Nanobody design against a Pseudomonas DUF6957 domain-containing protein

The target is a DUF6957 domain-containing protein from Pseudomonas.

Target sequence: MSDAINTVTGLLTHAGTPSEGFTGSMEDAVATVHGGQKPFCIVAEWRIIEVDVDEAFRQFLAQDGLSPQIVYASNVLFHSLNKRQRGDWVRTTFMKSFTHGLLFESVNTLYVLMGHGTQVRGTGEAVLSIGR

Starting nanobody, numbered sequentially along the chain: EVQLVESGGGLVRAGGSLRLSCAASLRPLDTNKAAYGWFRQDPGKEREFVAAISIFNSSASYPDSVKGRFTISKDNARNAVYLQMNNLKPEDTAVYYCAVGRSLSSDPASYDYWGQGTQVTVSS

Co-folded model of the target and the binder:
Amino acid sequence: MSDAINTVTGLLTHAGTPSEGFTGSMEDAVATVHGGQKPFCIVAEWRIIEVDVDEAFRQFLAQDGLSPQIVYASNVLFHSLNKRQRGDWVRTTFMKSFTHGLLFESVNTLYVLMGHGTQVRGTGEAVLSIGR
Amino acid sequence: EVQLVESGGGLVRAGGSLRLSCAASLRPLDTNKAAYGWFRQDPGKEREFVAAISIFNSSASYPDSVKGRFTISKDNARNAVYLQMNNLKPEDTAVYYCAVGRSLSSDPASYDYWGQGTQVTVSS
Repeated sequence: MSDAINTVTGLLTHAGTPSEGFTGSMEDAVATVHGGQKPFCIVAEWRIIEVDVDEAFRQFLAQDGLSPQIVYASNVLFHSLNKRQRGDWVRTTFMKSFTHGLLFESVNTLYVLMGHGTQVRGTGEAVLSIGR
Repeated sequence: EVQLVESGGGLVRAGGSLRLSCAASLRPLDTNKAAYGWFRQDPGKEREFVAAISIFNSSASYPDSVKGRFTISKDNARNAVYLQMNNLKPEDTAVYYCAVGRSLSSDPASYDYWGQGTQVTVSS
């Protein structure tokens, strides 16, 4: 049984559940990630998407230390390797860790979630269609 | 960029069984794809949908012509998809193609990568 959002439009516009991110300055956000071990990306206007998967797929991800959450953000503020421009959007890969609702870690990148955001639940098909 | 290689085709008598396998060179998720599919084709005809399965769960889809006789399955760790074909009929004779696509769909246009095909021949 799933109430997961199954369209891209729904994933990006549904009200979702409010979530609080980092309220400091950009400079404070940079200091938080310490720079050096992993590239980082500072984002605003973000949503955490719980991807609707079965237990077998959850265990498949867990073998690599991952869980079925991703972040979509419509406003990249900074990327430490310049792989994104200010104002770009991003959809992350699956979550490796998530610290205090502020620092979302993917395999290759740390994301600092600035200000207010939301949480929603979506199908894997809809998530992979973002940006198409 | 995803290469797909089918195996397991051959000649079988009506009422028999075959298991097709397909290996993908890359994980579908690494190429932003969400589904495996099987299609079949006779010369001079359009490709016919046979089965599809989600990579995220056990959701699968079949046309009425094979429902109850064919079963699609997958192994995400091996980047593999399978088609178990039971109670085979002469009309199942075709080249069978595996495919990887954006969604769980019966429309071949939703699939971006295709294998070269494996022949299945069902004799009377």

Nothing here was measured: all structures and effects on binding are computed predictions.

The first variant changes the binder's proline 28 to valine, leucine 29 to tyrosine, lysine 33 to glycine and serine 58 to proline. Predicted affinity rises sharply, and this becomes the baseline. In CDR1, Leu29 lay against target Phe57 and Phe94; the larger Tyr29 meets target Phe60, Leu61, Asp64, Leu66 and Phe94 and hydrogen-bonds to Asp64. Val28 adds contact with target Phe60, Gly33 grazes target Leu128 as lysine did, and Pro58 in CDR2 trades a backbone hydrogen bond to target Asp54 for packing. Better coverage of a hydrophobic patch probably helps, though no mutation is isolated.

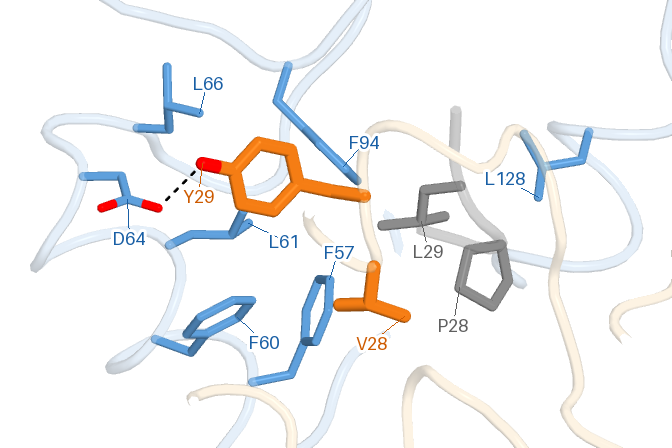
Leucine 29 to tyrosine and proline 28 to valine near target Phe60, Asp64 and Phe94, with old side chains gray, new ones orange and target residues blue. Throughout, dashed lines are the polar contacts of just the one model drawn; the text counts only contacts that most of the models share.

Next come arginine 27 to proline, isoleucine 55 to asparagine, phenylalanine 56 to tyrosine and proline 58 to arginine. Predicted affinity falls steeply, with no reliable placement of the binder. In the baseline, Arg27 forms a salt bridge with target Asp64, Ile55 touches target Phe57, and Phe56 nestles among target Val53, Phe57, Gly124 and Leu128. Losing the charge pair and adding polarity at a greasy surface could both hurt.

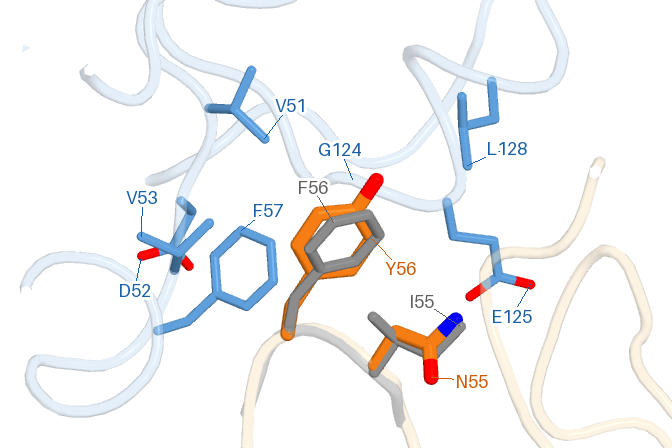
Phenylalanine 56 to tyrosine and isoleucine 55 to asparagine, overlaid on the earlier pose near target Val53, Phe57 and Leu128.

With tyrosine 29 to phenylalanine, alanine 34 to leucine, phenylalanine 56 to leucine and asparagine 57 to histidine, predicted affinity falls far below the baseline. The binding mode becomes uncertain. The mutations remove Tyr29's hydroxyl and Phe56's ring, and enlarge Ala34 and Asn57, which sit against target Glu125 and Asp54 respectively. Hydrophobic character alone seems insufficient if the shapes change.

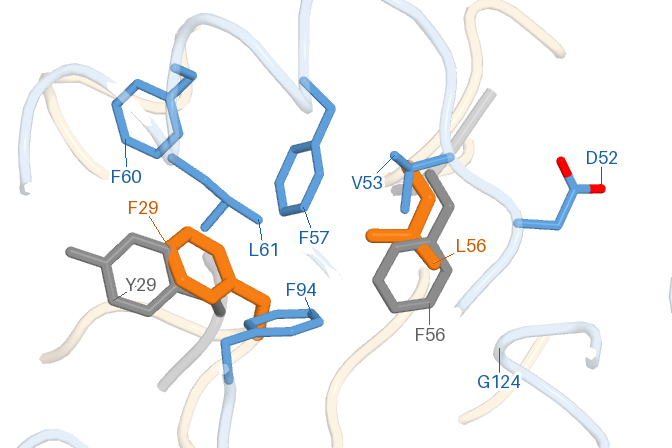
Phenylalanine 56 to leucine and tyrosine 29 to phenylalanine near target Val53, Phe57, Phe60 and Phe94.

Another variant combines asparagine 32 to tyrosine, phenylalanine 56 to glutamate, proline 58 to asparagine and arginine 102 to methionine. The fall in predicted affinity is large, and no dependable complex emerges. Binder Asn32 had hydrogen-bonded to target Arg91, while Glu56 would put a charge into Phe56's hydrophobic site. Any relief from removing CDR3's Arg102 beside the like-charged target Arg132 is masked.

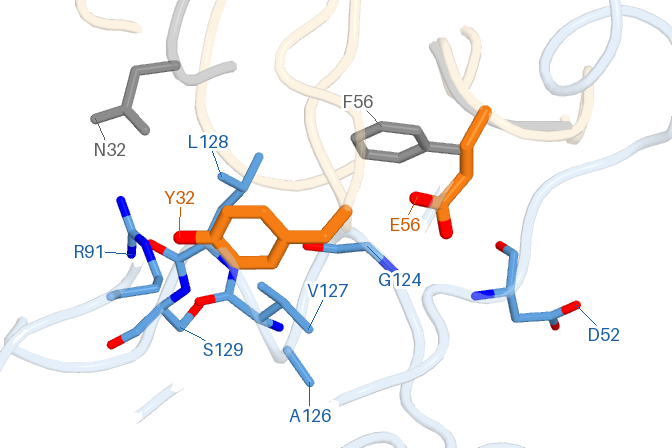
Phenylalanine 56 to glutamate and asparagine 32 to tyrosine, overlaid on the earlier pose near target Arg91, Gly124 and Leu128.

Changing tyrosine 29 to arginine and glycine 33 to tyrosine makes predicted affinity fall heavily. The binder's position is left unresolved. Arginine could in principle pair with target Asp64, but it is probably a poor substitute for a ring among the target's phenylalanines and leucines. Tyr33 also adds bulk where glycine only brushed target Leu128.

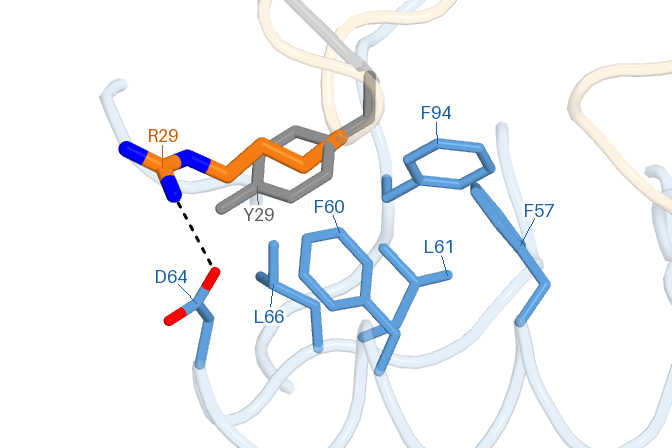
Tyrosine 29 to arginine near target Phe60, Leu61, Asp64 and Phe94.

For arginine 27 to tryptophan, asparagine 57 to tyrosine, arginine 102 to lysine and aspartate 112 to tryptophan, predicted affinity falls a long way. No trustworthy pose results. The tryptophans cannot make the salt bridges that binder Arg27 forms with target Asp64 and binder Asp112 with target Arg132, which is a plausible cost.

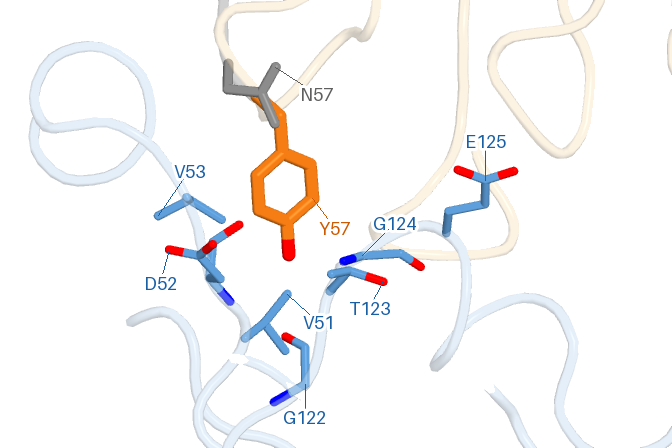
Asparagine 57 to tyrosine, overlaid on the earlier pose near target Asp52, Val53 and Gly124.

The next mutations are tyrosine 29 to serine, asparagine 32 to lysine, glycine 33 to serine and serine 103 to isoleucine. Predicted affinity falls markedly, and the docking is uncertain. Serine is too small to cover Tyr29's patch, and Lys32 would bring a positive charge toward target Arg91, formerly a hydrogen-bond partner. Ile103 replaces a small polar residue beside target Glu125.

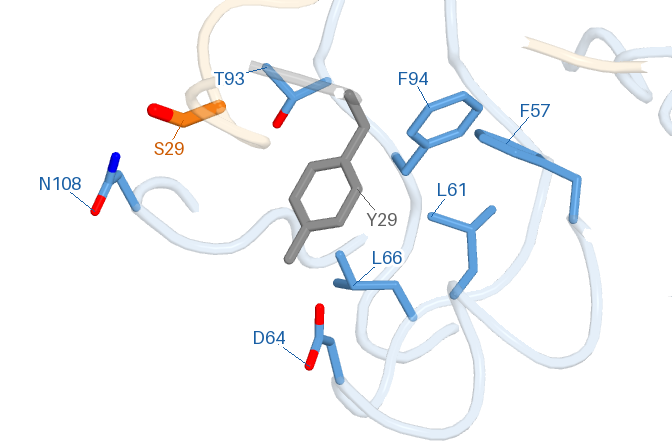
Tyrosine 29 to serine, overlaid on the earlier pose near target Leu61, Asp64, Leu66 and Phe94.

With alanine 60 to threonine in CDR2 and tyrosine 111 to phenylalanine in CDR3, predicted affinity rises, and both mutations join the baseline. Neither position has a consistent contact with the target before or after, so the contacts do not explain the gain.

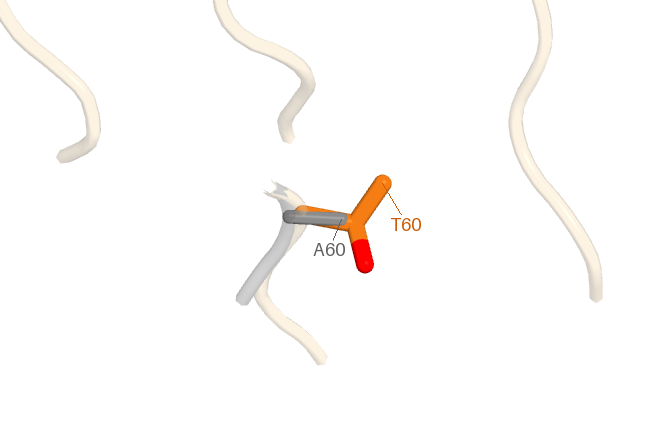
Alanine 60 to threonine, with no target residue near enough to show.

Valine 28 to isoleucine, tyrosine 29 to leucine, isoleucine 55 to threonine and aspartate 112 to threonine follow. Predicted affinity falls substantially. Leu29 keeps hydrophobic contacts, including target Phe57, but loses target Leu66 and the hydrogen bond to Asp64. Ile28 no longer reaches target Phe57, and Thr55 only skims it. Thr112 loses what was here a faint contact with target Arg132. Thinner packing around the patch is the likely cost.

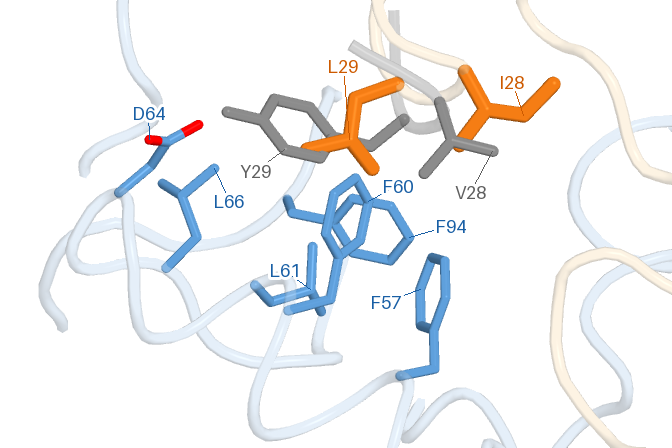
Tyrosine 29 to leucine and valine 28 to isoleucine near target Phe57, Phe60, Asp64 and Leu66.

Threonine 31 to valine, arginine 102 to lysine, serine 106 to alanine and serine 110 to glutamate are tried together. Predicted affinity rises, making this the baseline. Only position 102 steadily touches the target, and lysine, like arginine, lies against the like-charged target Arg132. Elsewhere, binder Tyr29 gains target Phe57 and loses its packing with Asp64 and Leu66, while binder Val28 leaves target Phe60. These shifts offer no clear explanation.

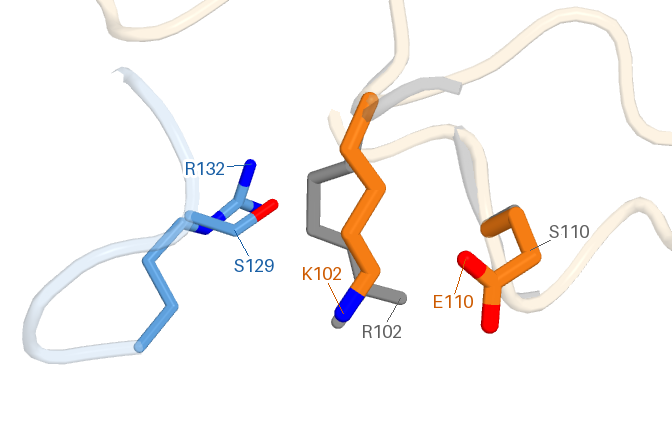
Arginine 102 to lysine and serine 110 to glutamate, with target Ser129 and Arg132.

After phenylalanine 56 to tyrosine and asparagine 57 to serine, predicted affinity falls sharply. Tyr56 keeps all of phenylalanine's contacts, including the backbone hydrogen bond with target Asp54, but the shorter Ser57 hardly reaches Asp54. The cost may come from that weakened contact, from a hydroxyl in a hydrophobic site, or from both.

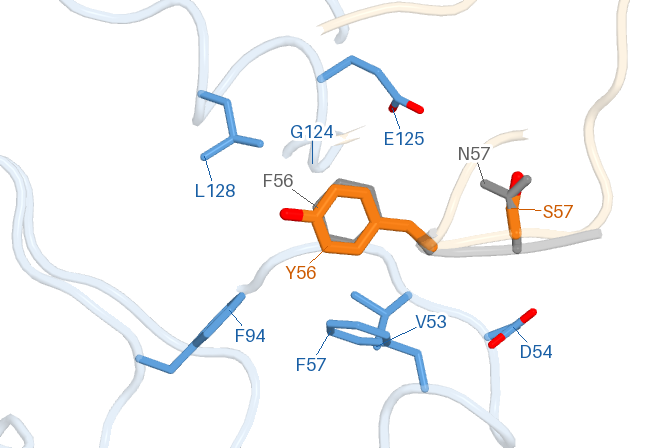
Phenylalanine 56 to tyrosine and asparagine 57 to serine near target Val53, Asp54, Phe57 and Leu128.

A variant with glycine 33 to isoleucine, asparagine 57 to aspartate, lysine 102 to histidine and aspartate 112 to glutamate shows a large fall in predicted affinity. His102 still touches target Arg132 without the charge conflict, but Glu112 loses aspartate's salt bridge to it. Asp57 puts an acid against target Asp54, probably unfavorably. Ile33 gains nothing at target Leu128, and neighboring binder Ala34 loses target Glu125.

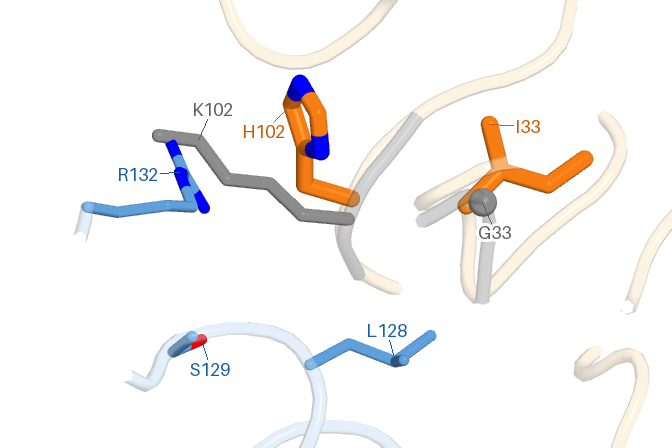
Lysine 102 to histidine and glycine 33 to isoleucine near target Leu128, Ser129 and Arg132.

When isoleucine 55 to serine is paired with phenylalanine 56 to isoleucine, predicted affinity falls steeply. The binder has no well-defined placement. Both original side chains rest on target Phe57, so shrinking one and exchanging the other's flat ring for a branched chain probably undermines CDR2's hydrophobic hold.

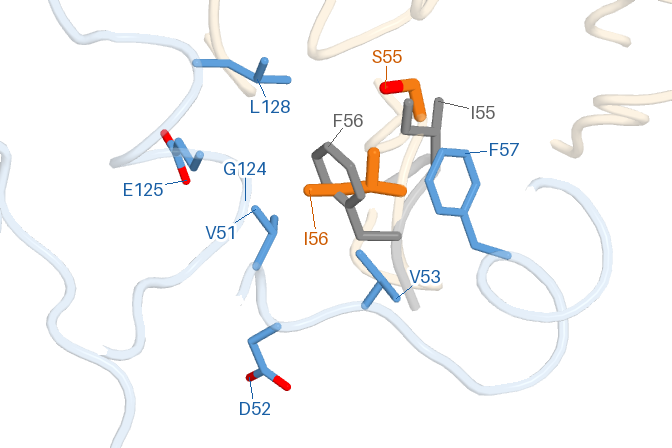
Phenylalanine 56 to isoleucine and isoleucine 55 to serine near target Val53, Phe57 and Leu128.

Asparagine 32 to tyrosine, alanine 34 to serine, phenylalanine 56 to arginine and asparagine 57 to glutamine together make predicted affinity fall greatly. The pose is unreliable. Baseline Asn32 hydrogen-bonds to target Arg91 and, through a backbone contact, to Arg132, an arrangement a bulky ring may disturb. Arginine, like glutamate earlier, seems ill suited to Phe56's nonpolar site.

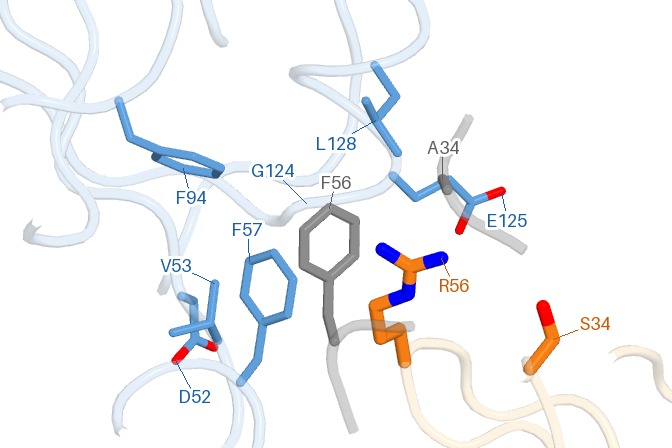
Phenylalanine 56 to arginine and alanine 34 to serine near target Val53, Phe57, Glu125 and Leu128.

With tyrosine 29 to histidine, asparagine 32 to leucine, asparagine 57 to glutamine and leucine 104 to tyrosine, predicted affinity falls far. New hydrogen bonds do form: His29 to target Asp64, Gln57 to the backbone of target Asp52, and a backbone bond from Tyr104 to target Glu125. They apparently cannot repay the loss of Tyr29's hydrophobic packing, Asn32's hydrogen bonds and binder Arg27's contacts with target Phe60 and Asp64.

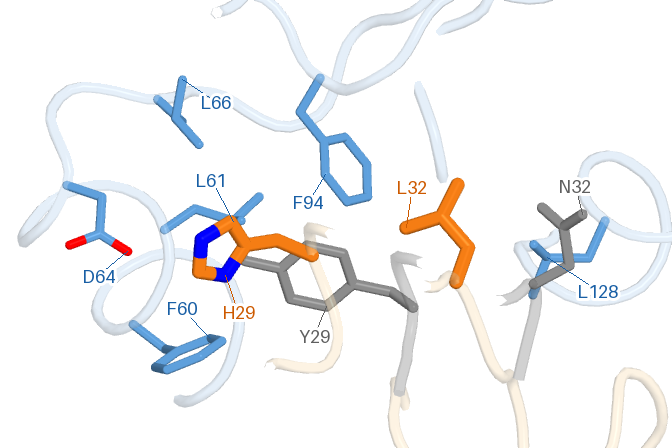
Tyrosine 29 to histidine and asparagine 32 to leucine, with the old binder overlaid on the new pose near target Phe60, Asp64 and Leu128.

The combination of asparagine 32 to threonine, glycine 33 to isoleucine, isoleucine 55 to lysine and serine 103 to tyrosine brings a steep fall in predicted affinity. No convincing complex is found. Thr32 may be too short to reach target Arg91, and Lys55 would place a charge where isoleucine met target Phe57.

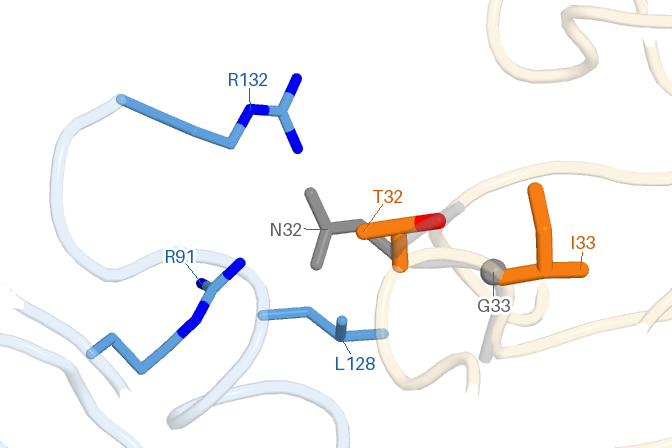
Asparagine 32 to threonine and glycine 33 to isoleucine near target Arg91, Leu128 and Arg132.

On changing tyrosine 29 to phenylalanine and isoleucine 55 to alanine, predicted affinity falls considerably. Phe29 retains target Phe57, Phe60 and Phe94 but loses Leu61, and Ala55 makes only glancing contact with target Phe57. Both side chains remain hydrophobic, so lost reach is the likelier cause.

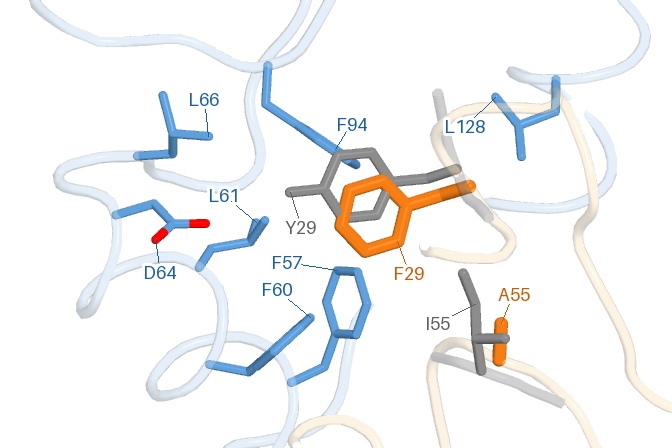
Tyrosine 29 to phenylalanine and isoleucine 55 to alanine near target Phe57, Phe60, Leu61 and Phe94.

With arginine 27 to tyrosine, tyrosine 29 to proline, phenylalanine 56 to tryptophan and proline 58 to threonine, predicted affinity falls sharply. The binding mode is again uncertain. Tyr27 cannot form the salt bridge to target Asp64, proline lacks Tyr29's reach, and tryptophan may be too large for Phe56's site.

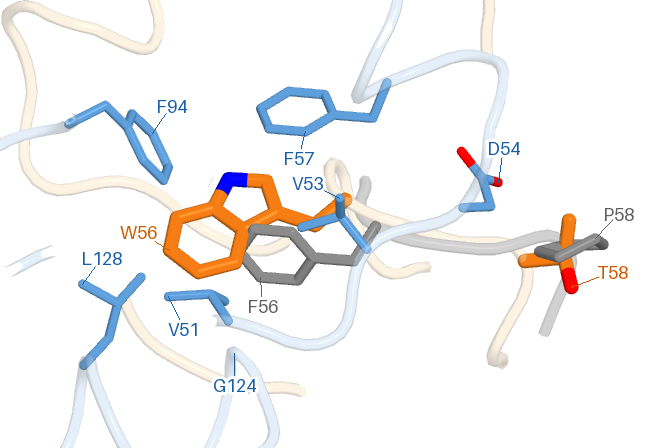
Phenylalanine 56 to tryptophan and proline 58 to threonine near target Val53, Asp54, Phe57 and Leu128.

The best design is the standing baseline, with a confidently modelled interface and predicted affinity far above the start. It carries Val28, Tyr29, Val31, Gly33, Pro58, Thr60, Lys102, Ala106, Glu110 and Phe111.

Final sequence: EVQLVESGGGLVRAGGSLRLSCAASLRVYDVNGAAYGWFRQDPGKEREFVAAISIFNPSTSYPDSVKGRFTISKDNARNAVYLQMNNLKPEDTAVYYCAVGKSLSADPAEFDYWGQGTQVTVSS

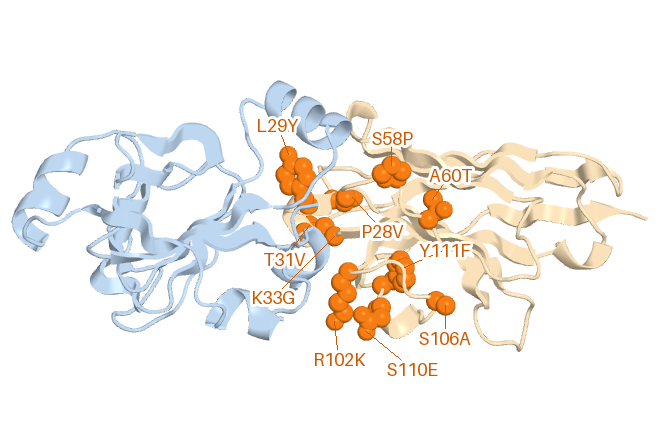
The final complex, with the target pale blue, the binder pale orange and side chains that differ from the start as orange spheres.

The predictions favor a binder that covers the target's hydrophobic surface with aromatic rings: Tyr29 against target Phe57, Phe60, Leu61 and Phe94, and Phe56 against target Val53, Phe57, Gly124 and Leu128. Binder Ile55 supports them at target Phe57. Around this core they favor binder Arg27 paired with target Asp64, binder Asp112 paired with target Arg132, and binder Asn32 hydrogen-bonded to target Arg91. Compact side chains suit the acidic edges, with binder Ala34 at target Glu125 and neutral Asn57 and Pro58 at target Asp54.

The predictions disfavor charged or smaller residues at binder positions 29, 55 and 56, an acid facing target Asp54, and trading packing or salt bridges for scattered hydrogen bonds. Even tyrosine–phenylalanine swaps at 29 and 56 appear only in variants with much lower predicted affinity. Because every variant carries several mutations, these preferences are inferred from combinations.